The target is a GntR family transcriptional regulator from Kitasatospora, possibly a single domain of it.

Target sequence: MAESPINPSAPEWPYEQVAALLAEEIRAGKWTAGSLFATERDLSVRFGVARKTVRAALESLRADGLIYTIPRRGTFVEEPPASKNG

Starting design: NLIKLKIYKIIIKIIKKFLRRKIRRMGGRRARRLRRIFNRLEERARAAIAAAEADPAADEDDYHYPVLSLLQLARKNGAPPELRALFRAFAQQ

In silico complex, binder last:
């Protein structure tokens, strides 16, 4: 708990918690659109979770359209959606 | 394993059928956004499968996780119980 923001006893799966925290960071503008996103290893260390948990979280972010992957180039942050009428 | 890759292609086909029906019912800007996300994820998954077909040494993670993305997309858009069960099975692997 104090070492990791992830609560394994919460009703949300750990990957959902990681995905939610990262989605908030992206939507808050902590990541420049078109910039490289963090590696799986760095995120695993940061959140104190297994790399498979990070991989699942990233696939959730891809499914939300918040990040995208270009083969051999890496994973990048998508432009955030407009906050008003669509 | 070519049998596993054929199973993954069947899963993509099932997800595609579900999402196409969902997109038709939505219309508008939300449907166009869902279509763009789906097309990107499908392209990624099919490219990974094609690469694995050409390379017997391919890491299963290379095509497993792209298919997981499609299952996530279906789940986030109201997938029926059988697709949600597939998601749970894939997420535990």
């Amino acid at each position: 708990m104090a070492e990791s923001p992830i609560n394994p006893s919460a009703p949300e799966w750990p990957y959902e918690q990681v995905a939610a925290l990262l989605a908030e960071e992206i939507r808050a503008g902590k990541w420049t659109a078109g910039s490289l996103f963090a590696t799986e290893r760095d995120l695993s260390v940061r959140f104190g979770v297994a790399r498979k948990t990070v991989r699942a979280a990233l696939e959730s972010l891809r499914a939300d359209g918040l990040i995208y992957t270009i083969p051999r180039r890496g994973t990048f942050v998508e432009e955030p959606p407009a906050s008003k009428n669509g | 394993n070519l049998i596993k890759l054929k199973i993954y292609k069947i899963i993509i086909k099932i997800i595609k059928k579900f999402l196409r029906r969902k997109i038709r019912r939505m219309g508008g800007r939300r449907a166009r956004r869902l279509r763009r996300i789906f097309n990107r994820l499908e392209e990624r998954a099919r490219a990974a499968i094609a690469a694995a077909e050409a390379d017997p040494a391919a890491d299963e993670d290379d095509y497993h996780y792209p298919v997981l993305s499609l299952l996530q997309l279906a789940r986030k858009n109201g997938a029926p119980p059988e697709l949600r069960a597939l998601f749970r099975a894939f997420a535990q692997q």

Nothing here is measured in a lab: every structure and every effect is a computed prediction.

The starting design is a 93-residue helical minibinder that binds mainly through its second and third helices. Helix 3 lies along the target helix running from Arg55 to Asp64. Helix 2 covers the end of that helix and reaches target Tyr68 and Glu78, while helix 4 touches target Trp13 and Tyr15. Each step edits the binder and is compared with the parent, the best design so far.

## Step 1: position 33

The edit is arginine 33 to asparagine, in helix 2, where the arginine hydrogen-bonds to the backbone of target Asp64. Predicted binding is essentially unchanged, and the parent stays. Asparagine makes no steady contact, while binder Gln72 gains a hydrogen bond to target Tyr15. The backbone bond appears dispensable.

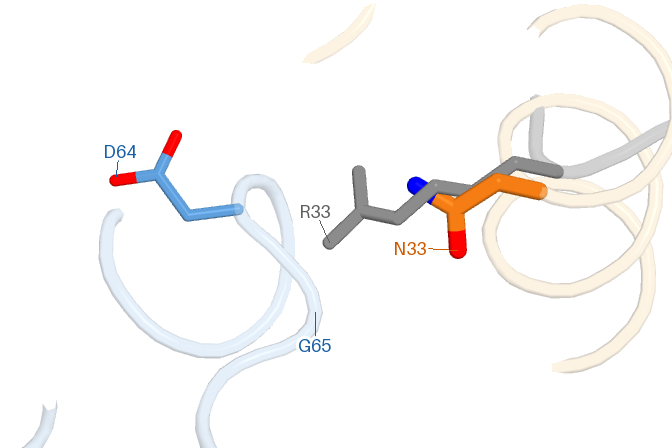
Arginine 33 to asparagine near target Asp64 and Gly65, with the old side chain gray, the new one orange and target residues blue. Each close-up shows one of several predicted models, with close polar atoms joined by dashes; a bond that most other predictions lack is treated as absent in the text.

## Step 2: positions 40 and 65

Arginine 40 to tryptophan is paired with tyrosine 65 to glutamine. The arginine rests on target Tyr68 and forms a salt bridge with Glu78; the tyrosine packs against target Arg55 and Glu59. The calculation strongly disfavors the pair, and no reliable pose emerges. Losing either the charge pair or the aromatic surface could be responsible.

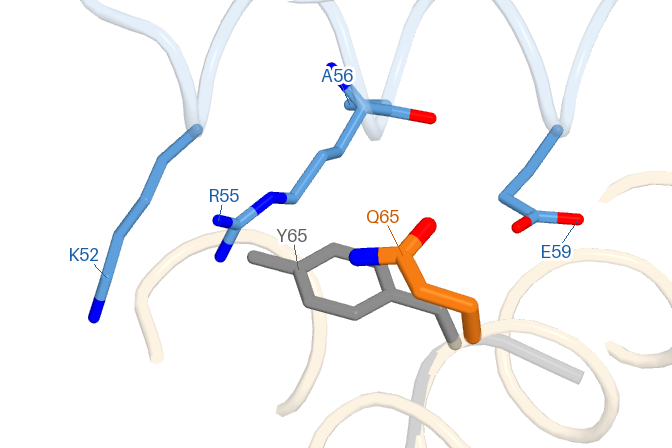
Tyrosine 65 to glutamine, laid onto the parent's pose, with target Lys52, Arg55, Ala56 and Glu59.

## Step 3: position 72

In helix 3, the edit is glutamine 72 to arginine. The glutamine sits against target Ser60. This variant is a poorer predicted binder. Arginine touches target Ser60 and Ala63, but binder Lys76 loses its hydrogen bond to Ser60. A long positive side chain one turn from that lysine may crowd or repel it.

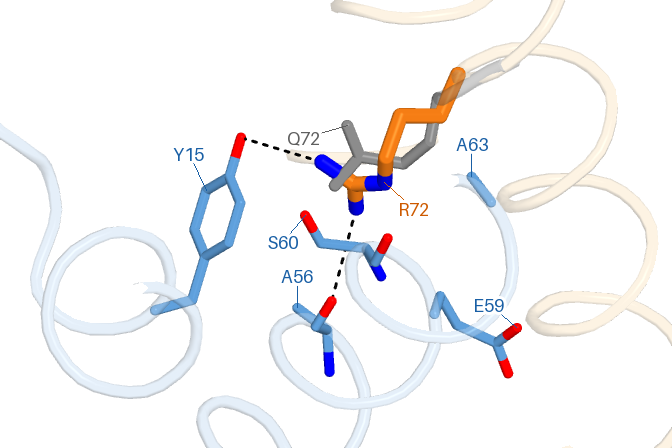
Glutamine 72 to arginine, with target Tyr15, Glu59, Ser60 and Ala63.

## Step 4: positions 29 and 75

The edits are arginine 29 to leucine and arginine 75 to isoleucine. Arg29 has no steady target contact, and Arg75 forms a salt bridge with target Glu16. The calculation has no real preference, so neither edit is kept. Neither new residue holds a contact, though binder Gln72 now touches target Glu59 and bonds to the Ser60 backbone. The Glu16 bridge seems to contribute little.

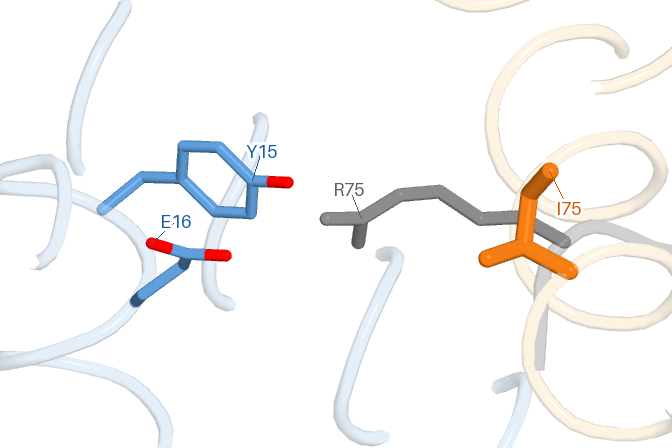
Arginine 75 to isoleucine, with target Tyr15 and Glu16.

## Step 5: positions 29 and 76

Here arginine 29 to proline accompanies lysine 76 to serine. Unlike Arg29, the lysine is closely engaged: it hydrogen-bonds to target Ser60, pairs with Asp64, and packs along both and Ala63. Together the edits are predicted to weaken binding, and the pose becomes uncertain. Serine is too short to replace those contacts, but proline could also disturb helix 2.

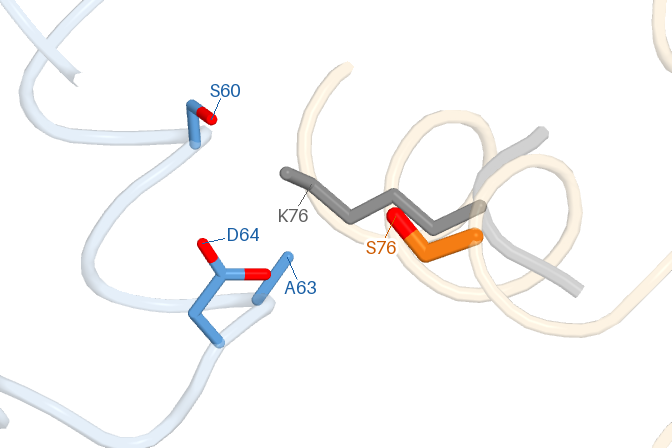
Lysine 76 to serine, with target Ser60, Ala63 and Asp64.

## Step 6: position 68

The edit is leucine 68 to glutamine, at a helix 3 position that covers target Ala56. It is predicted to weaken binding sharply, leaving no dependable pose. An alanine methyl group offers an amide nothing to bond with, so this spot probably needs a nonpolar partner.

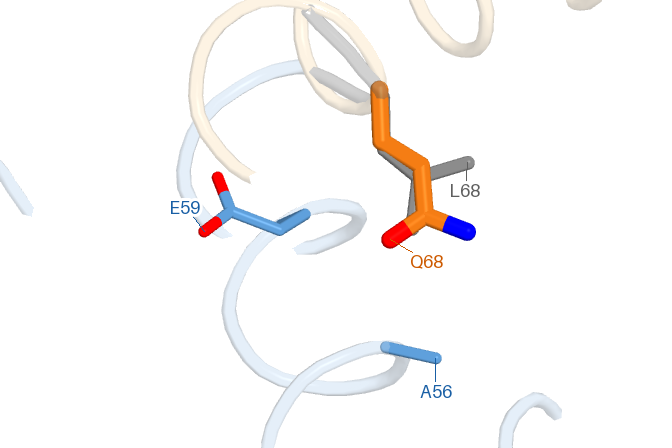
Leucine 68 to glutamine, laid onto the parent's pose, with target Ala56 and Glu59.

## Step 7: positions 72 and 87

Glutamine 72 to lysine comes with phenylalanine 87 to leucine. The glutamine touches target Ser60, and the phenylalanine, in helix 4, touches target Tyr15. The result is a poorer predicted binder whose placement is unresolved. It echoes the positive charge tried in step 3, although losing the aromatic ring may matter too.

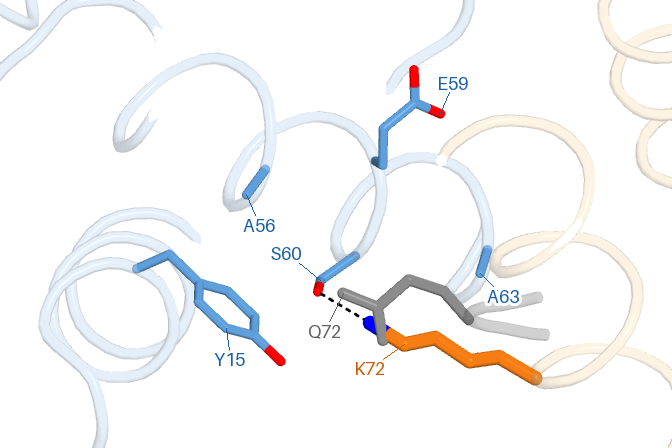
Glutamine 72 to lysine, with target Tyr15, Glu59, Ser60 and Ala63.

## Step 8: position 47

The edit is alanine 47 to arginine, in helix 2, where the alanine has no steady target contact. The calculation favors it, and the variant becomes the parent. Arginine just grazes Pro71 in a target loop. Its reach may extend the interface, but so light a contact does not fully explain the gain.

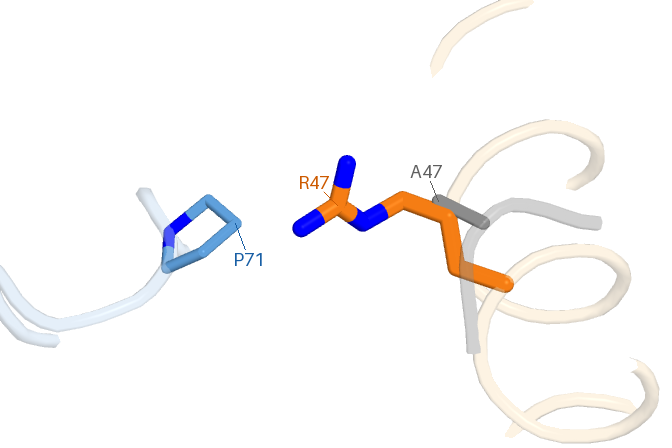
Alanine 47 to arginine, with target Pro71.

## Step 9: positions 44 and 66

This step combines arginine 44 to aspartate with proline 66 to leucine. The arginine forms a salt bridge with target Glu59 and lies against Arg62 despite their like charges; the proline only brushes Glu59. The variant is a much poorer predicted binder, with no trustworthy pose. Turning a partner of Glu59 negative is a plausible cause, though replacing the proline could also reshape helix 3.

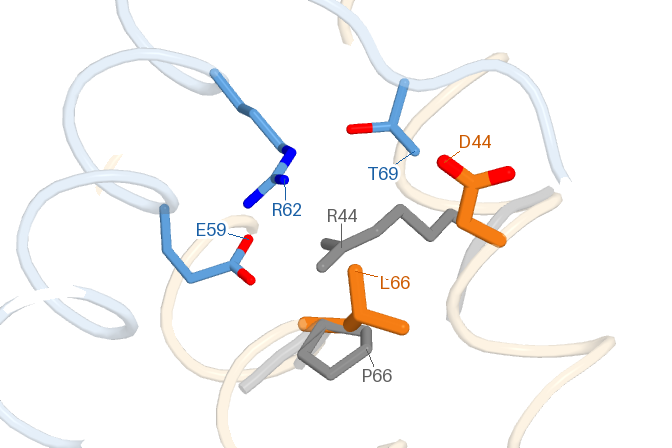
Arginine 44 to aspartate and proline 66 to leucine, laid onto the parent's pose, with target Glu59, Arg62 and Thr69.

## Step 10: positions 20 and 37

The edits are arginine 20 to leucine, in helix 1, and isoleucine 37 to arginine. Arg20 has no steady target contact, while Ile37 rests on target Gly65. Binding is predicted to weaken greatly, and the binder has no well-defined placement. A long charged side chain may fit badly against the glycine, but its effect cannot be separated from that at position 20.

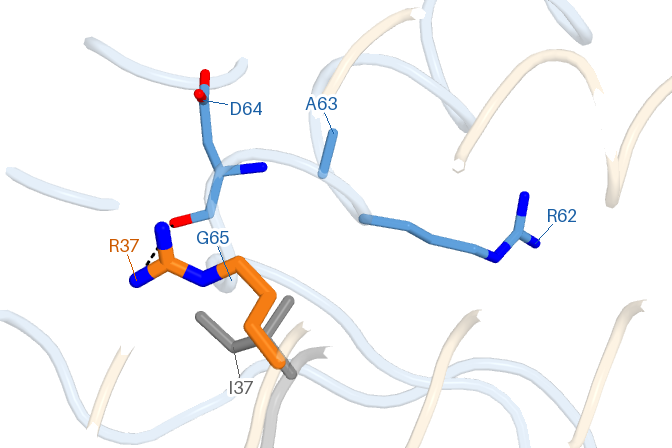
Isoleucine 37 to arginine, with target Arg62, Ala63, Asp64 and Gly65.

## Step 11: positions 47 and 72

Arginine 47 to phenylalanine alters the residue grazing target Pro71, and glutamine 72 to valine alters the one against target Ser60. The calculation disfavors the combination. Phenylalanine finds no steady contact, and valine touches target Ser60 and Ala63. Binder Tyr65 and Phe87 gain packing on target Lys52 and Tyr15 respectively, but binder Lys76 loses its Ser60 hydrogen bond. That loss, or giving up Arg47, may outweigh the additions.

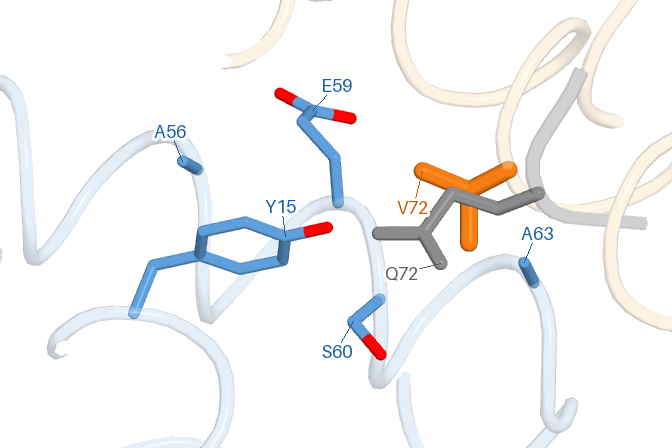
Glutamine 72 to valine, with target Tyr15, Glu59, Ser60 and Ala63.

## Step 12: position 69

The edit is serine 69 to glycine, in helix 3. The serine packs against target Glu59 and hydrogen-bonds to both its side chain and its backbone. This is predicted to strengthen binding greatly, and the glycine is carried forward. It only skims target Glu59 and Ala63, while binder Tyr65 gains contact with target Lys52. Removing the side chain probably lets the two helices settle together more comfortably, which would be worth more than the lost hydrogen bonds.

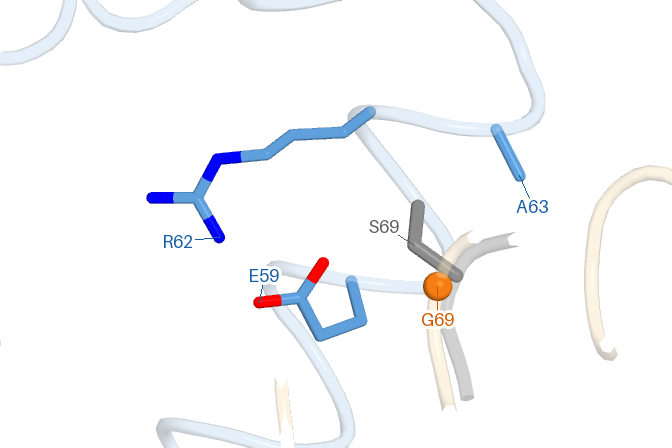
Serine 69 to glycine, with target Glu59, Arg62 and Ala63.

## Step 13: positions 65 and 66

Tyrosine 65 to isoleucine is joined by proline 66 to alanine. The tyrosine now spans target Lys52, Arg55, Ala56 and Glu59, and the proline lightly touches Glu59. The pair is disfavored by the calculation. Alanine keeps the light touch, but isoleucine misses Ala56. Binder Arg47, Leu68 and Lys76 also lose packing, while Asp61, Gln72 and Phe87 gain contacts. The interface seems to shift, perhaps because a branched side chain cannot cover what the ring does.

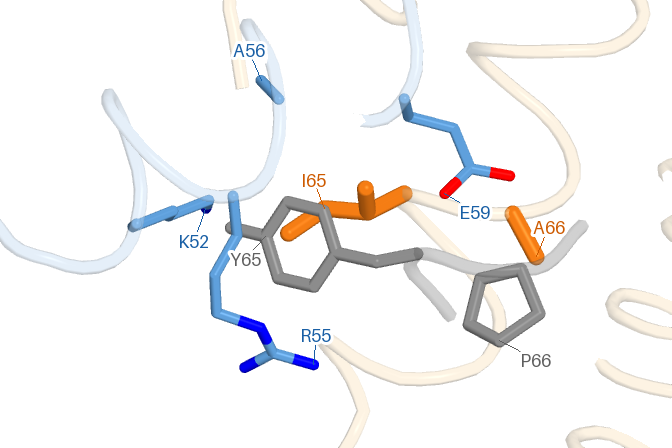
Tyrosine 65 to isoleucine and proline 66 to alanine, with target Lys52, Arg55, Ala56 and Glu59.

## Step 14: position 76

The single edit is lysine 76 to leucine. The lysine packs across target Ser60, Ala63 and Asp64, bonding to the serine and pairing with the aspartate. Leucine makes a far poorer predicted binder, without a credible pose. It can supply nonpolar packing but neither polar interaction, which suggests that the charged tip matters. Step 5 fits this reading.

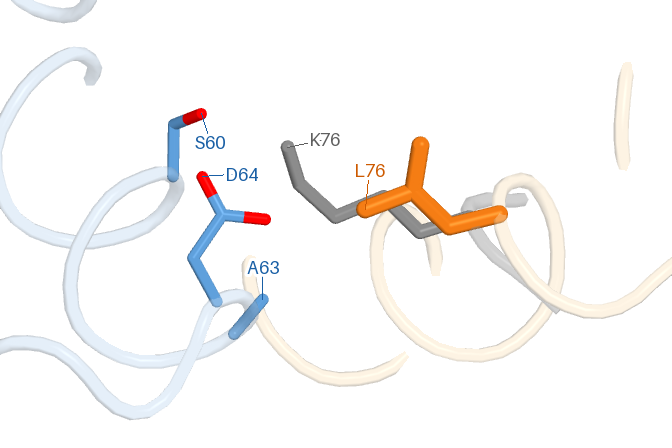
Lysine 76 to leucine, laid onto the parent's pose, with target Ser60, Ala63 and Asp64.

## Step 15: positions 73 and 75

The edits are leucine 73 to lysine and arginine 75 to aspartate. The leucine covers target Ala63, and the arginine pairs with target Glu16. The calculation disfavors them heavily. Lysine still touches Ala63 and bonds to its backbone, while aspartate has no steady contact. Binder Gln72 gains a hydrogen bond to target Ser60 as Lys76 loses its own, and binder Arg40 and Tyr65 lose some packing. Since the Glu16 bridge is expendable in step 4, the likelier causes are a charge against Ala63 or repulsion between the aspartate and Glu16.

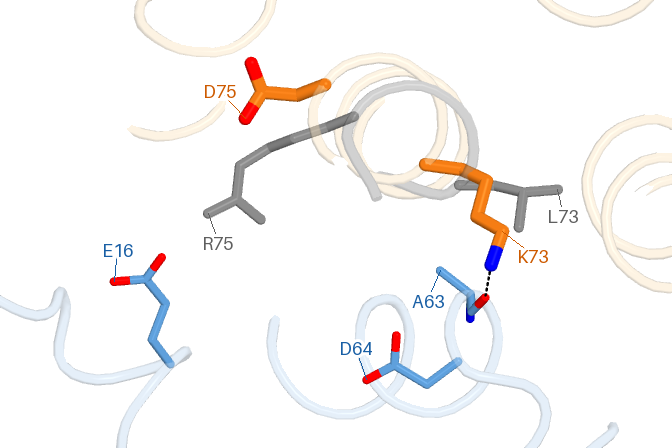
Leucine 73 to lysine and arginine 75 to aspartate, with target Glu16, Ala63 and Asp64.

## Step 16: positions 14 and 72

Isoleucine 14 to lysine, in helix 1, is paired with glutamine 72 to phenylalanine. Ile14 has no steady target contact, and Gln72 now touches target Ser60 and Ala63. The variant is a better predicted binder, and both edits are kept. Lys14 makes no steady contact either, while Phe72 packs against target Tyr15, Glu59 and Ser60. Binder Arg75 loses its bridge to target Glu16, and binder Ala91 leaves target Trp13. The ring may fill space beside Tyr15 that arginine and valine do not, although neither edit is tested alone.

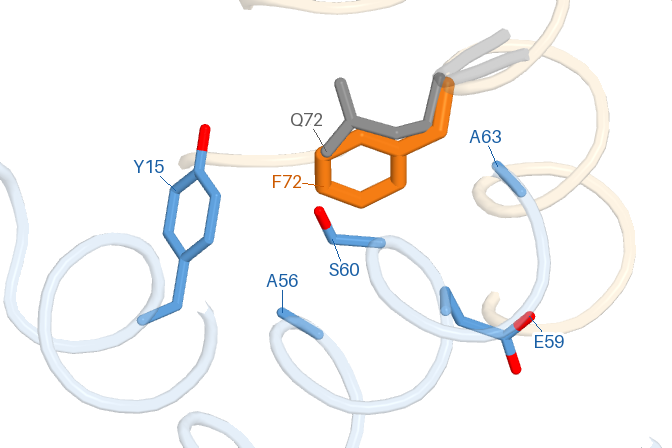
Glutamine 72 to phenylalanine, with target Tyr15, Glu59, Ser60 and Ala63.

## The resulting design

The best design overall carries isoleucine 14 to lysine, alanine 47 to arginine, serine 69 to glycine and glutamine 72 to phenylalanine. It is a far better predicted binder than the start, and its interface is modelled with confidence.

Final design: NLIKLKIYKIIIKKIKKFLRRKIRRMGGRRARRLRRIFNRLEERARRAIAAAEADPAADEDDYHYPVLGLLFLARKNGAPPELRALFRAFAQQ

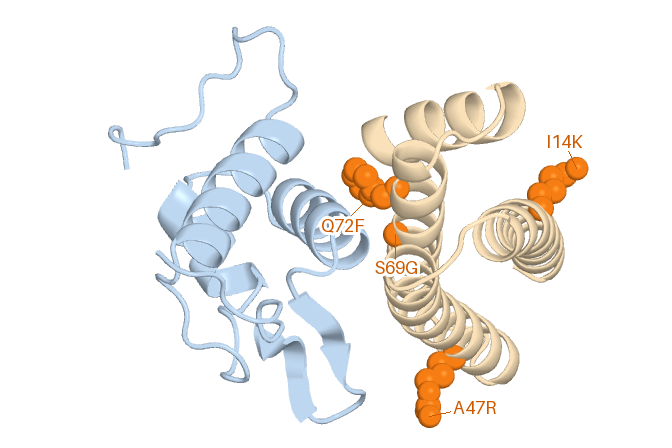
The whole final complex, with the target pale blue, the binder pale orange and side chains that differ from the start as orange spheres.

The predictions favor a close fit of binder helix 3 along the target helix from Lys52 to Asp64. Single edits give the firmest guidance: nonpolar Leu68 over target Ala56, Gly69 facing target Glu59 and Ala63, and Lys76 reaching target Ser60 and Asp64. Arg47 near target Pro71 also helps, for less evident reasons.

Paired edits suggest keeping aromatic rings at binder positions 65 and 72, and nonpolar Ile37 and Leu73 against target Gly65 and Ala63. They likewise support Arg40 and Arg44 as partners for target Glu78 and Glu59. The polar contacts of binder Arg33 and Arg75 appear optional. The calculation argues against a polar residue at 68, a positive charge at 72 and an uncharged residue at 76, and against keeping serine at 69 merely for its hydrogen bonds.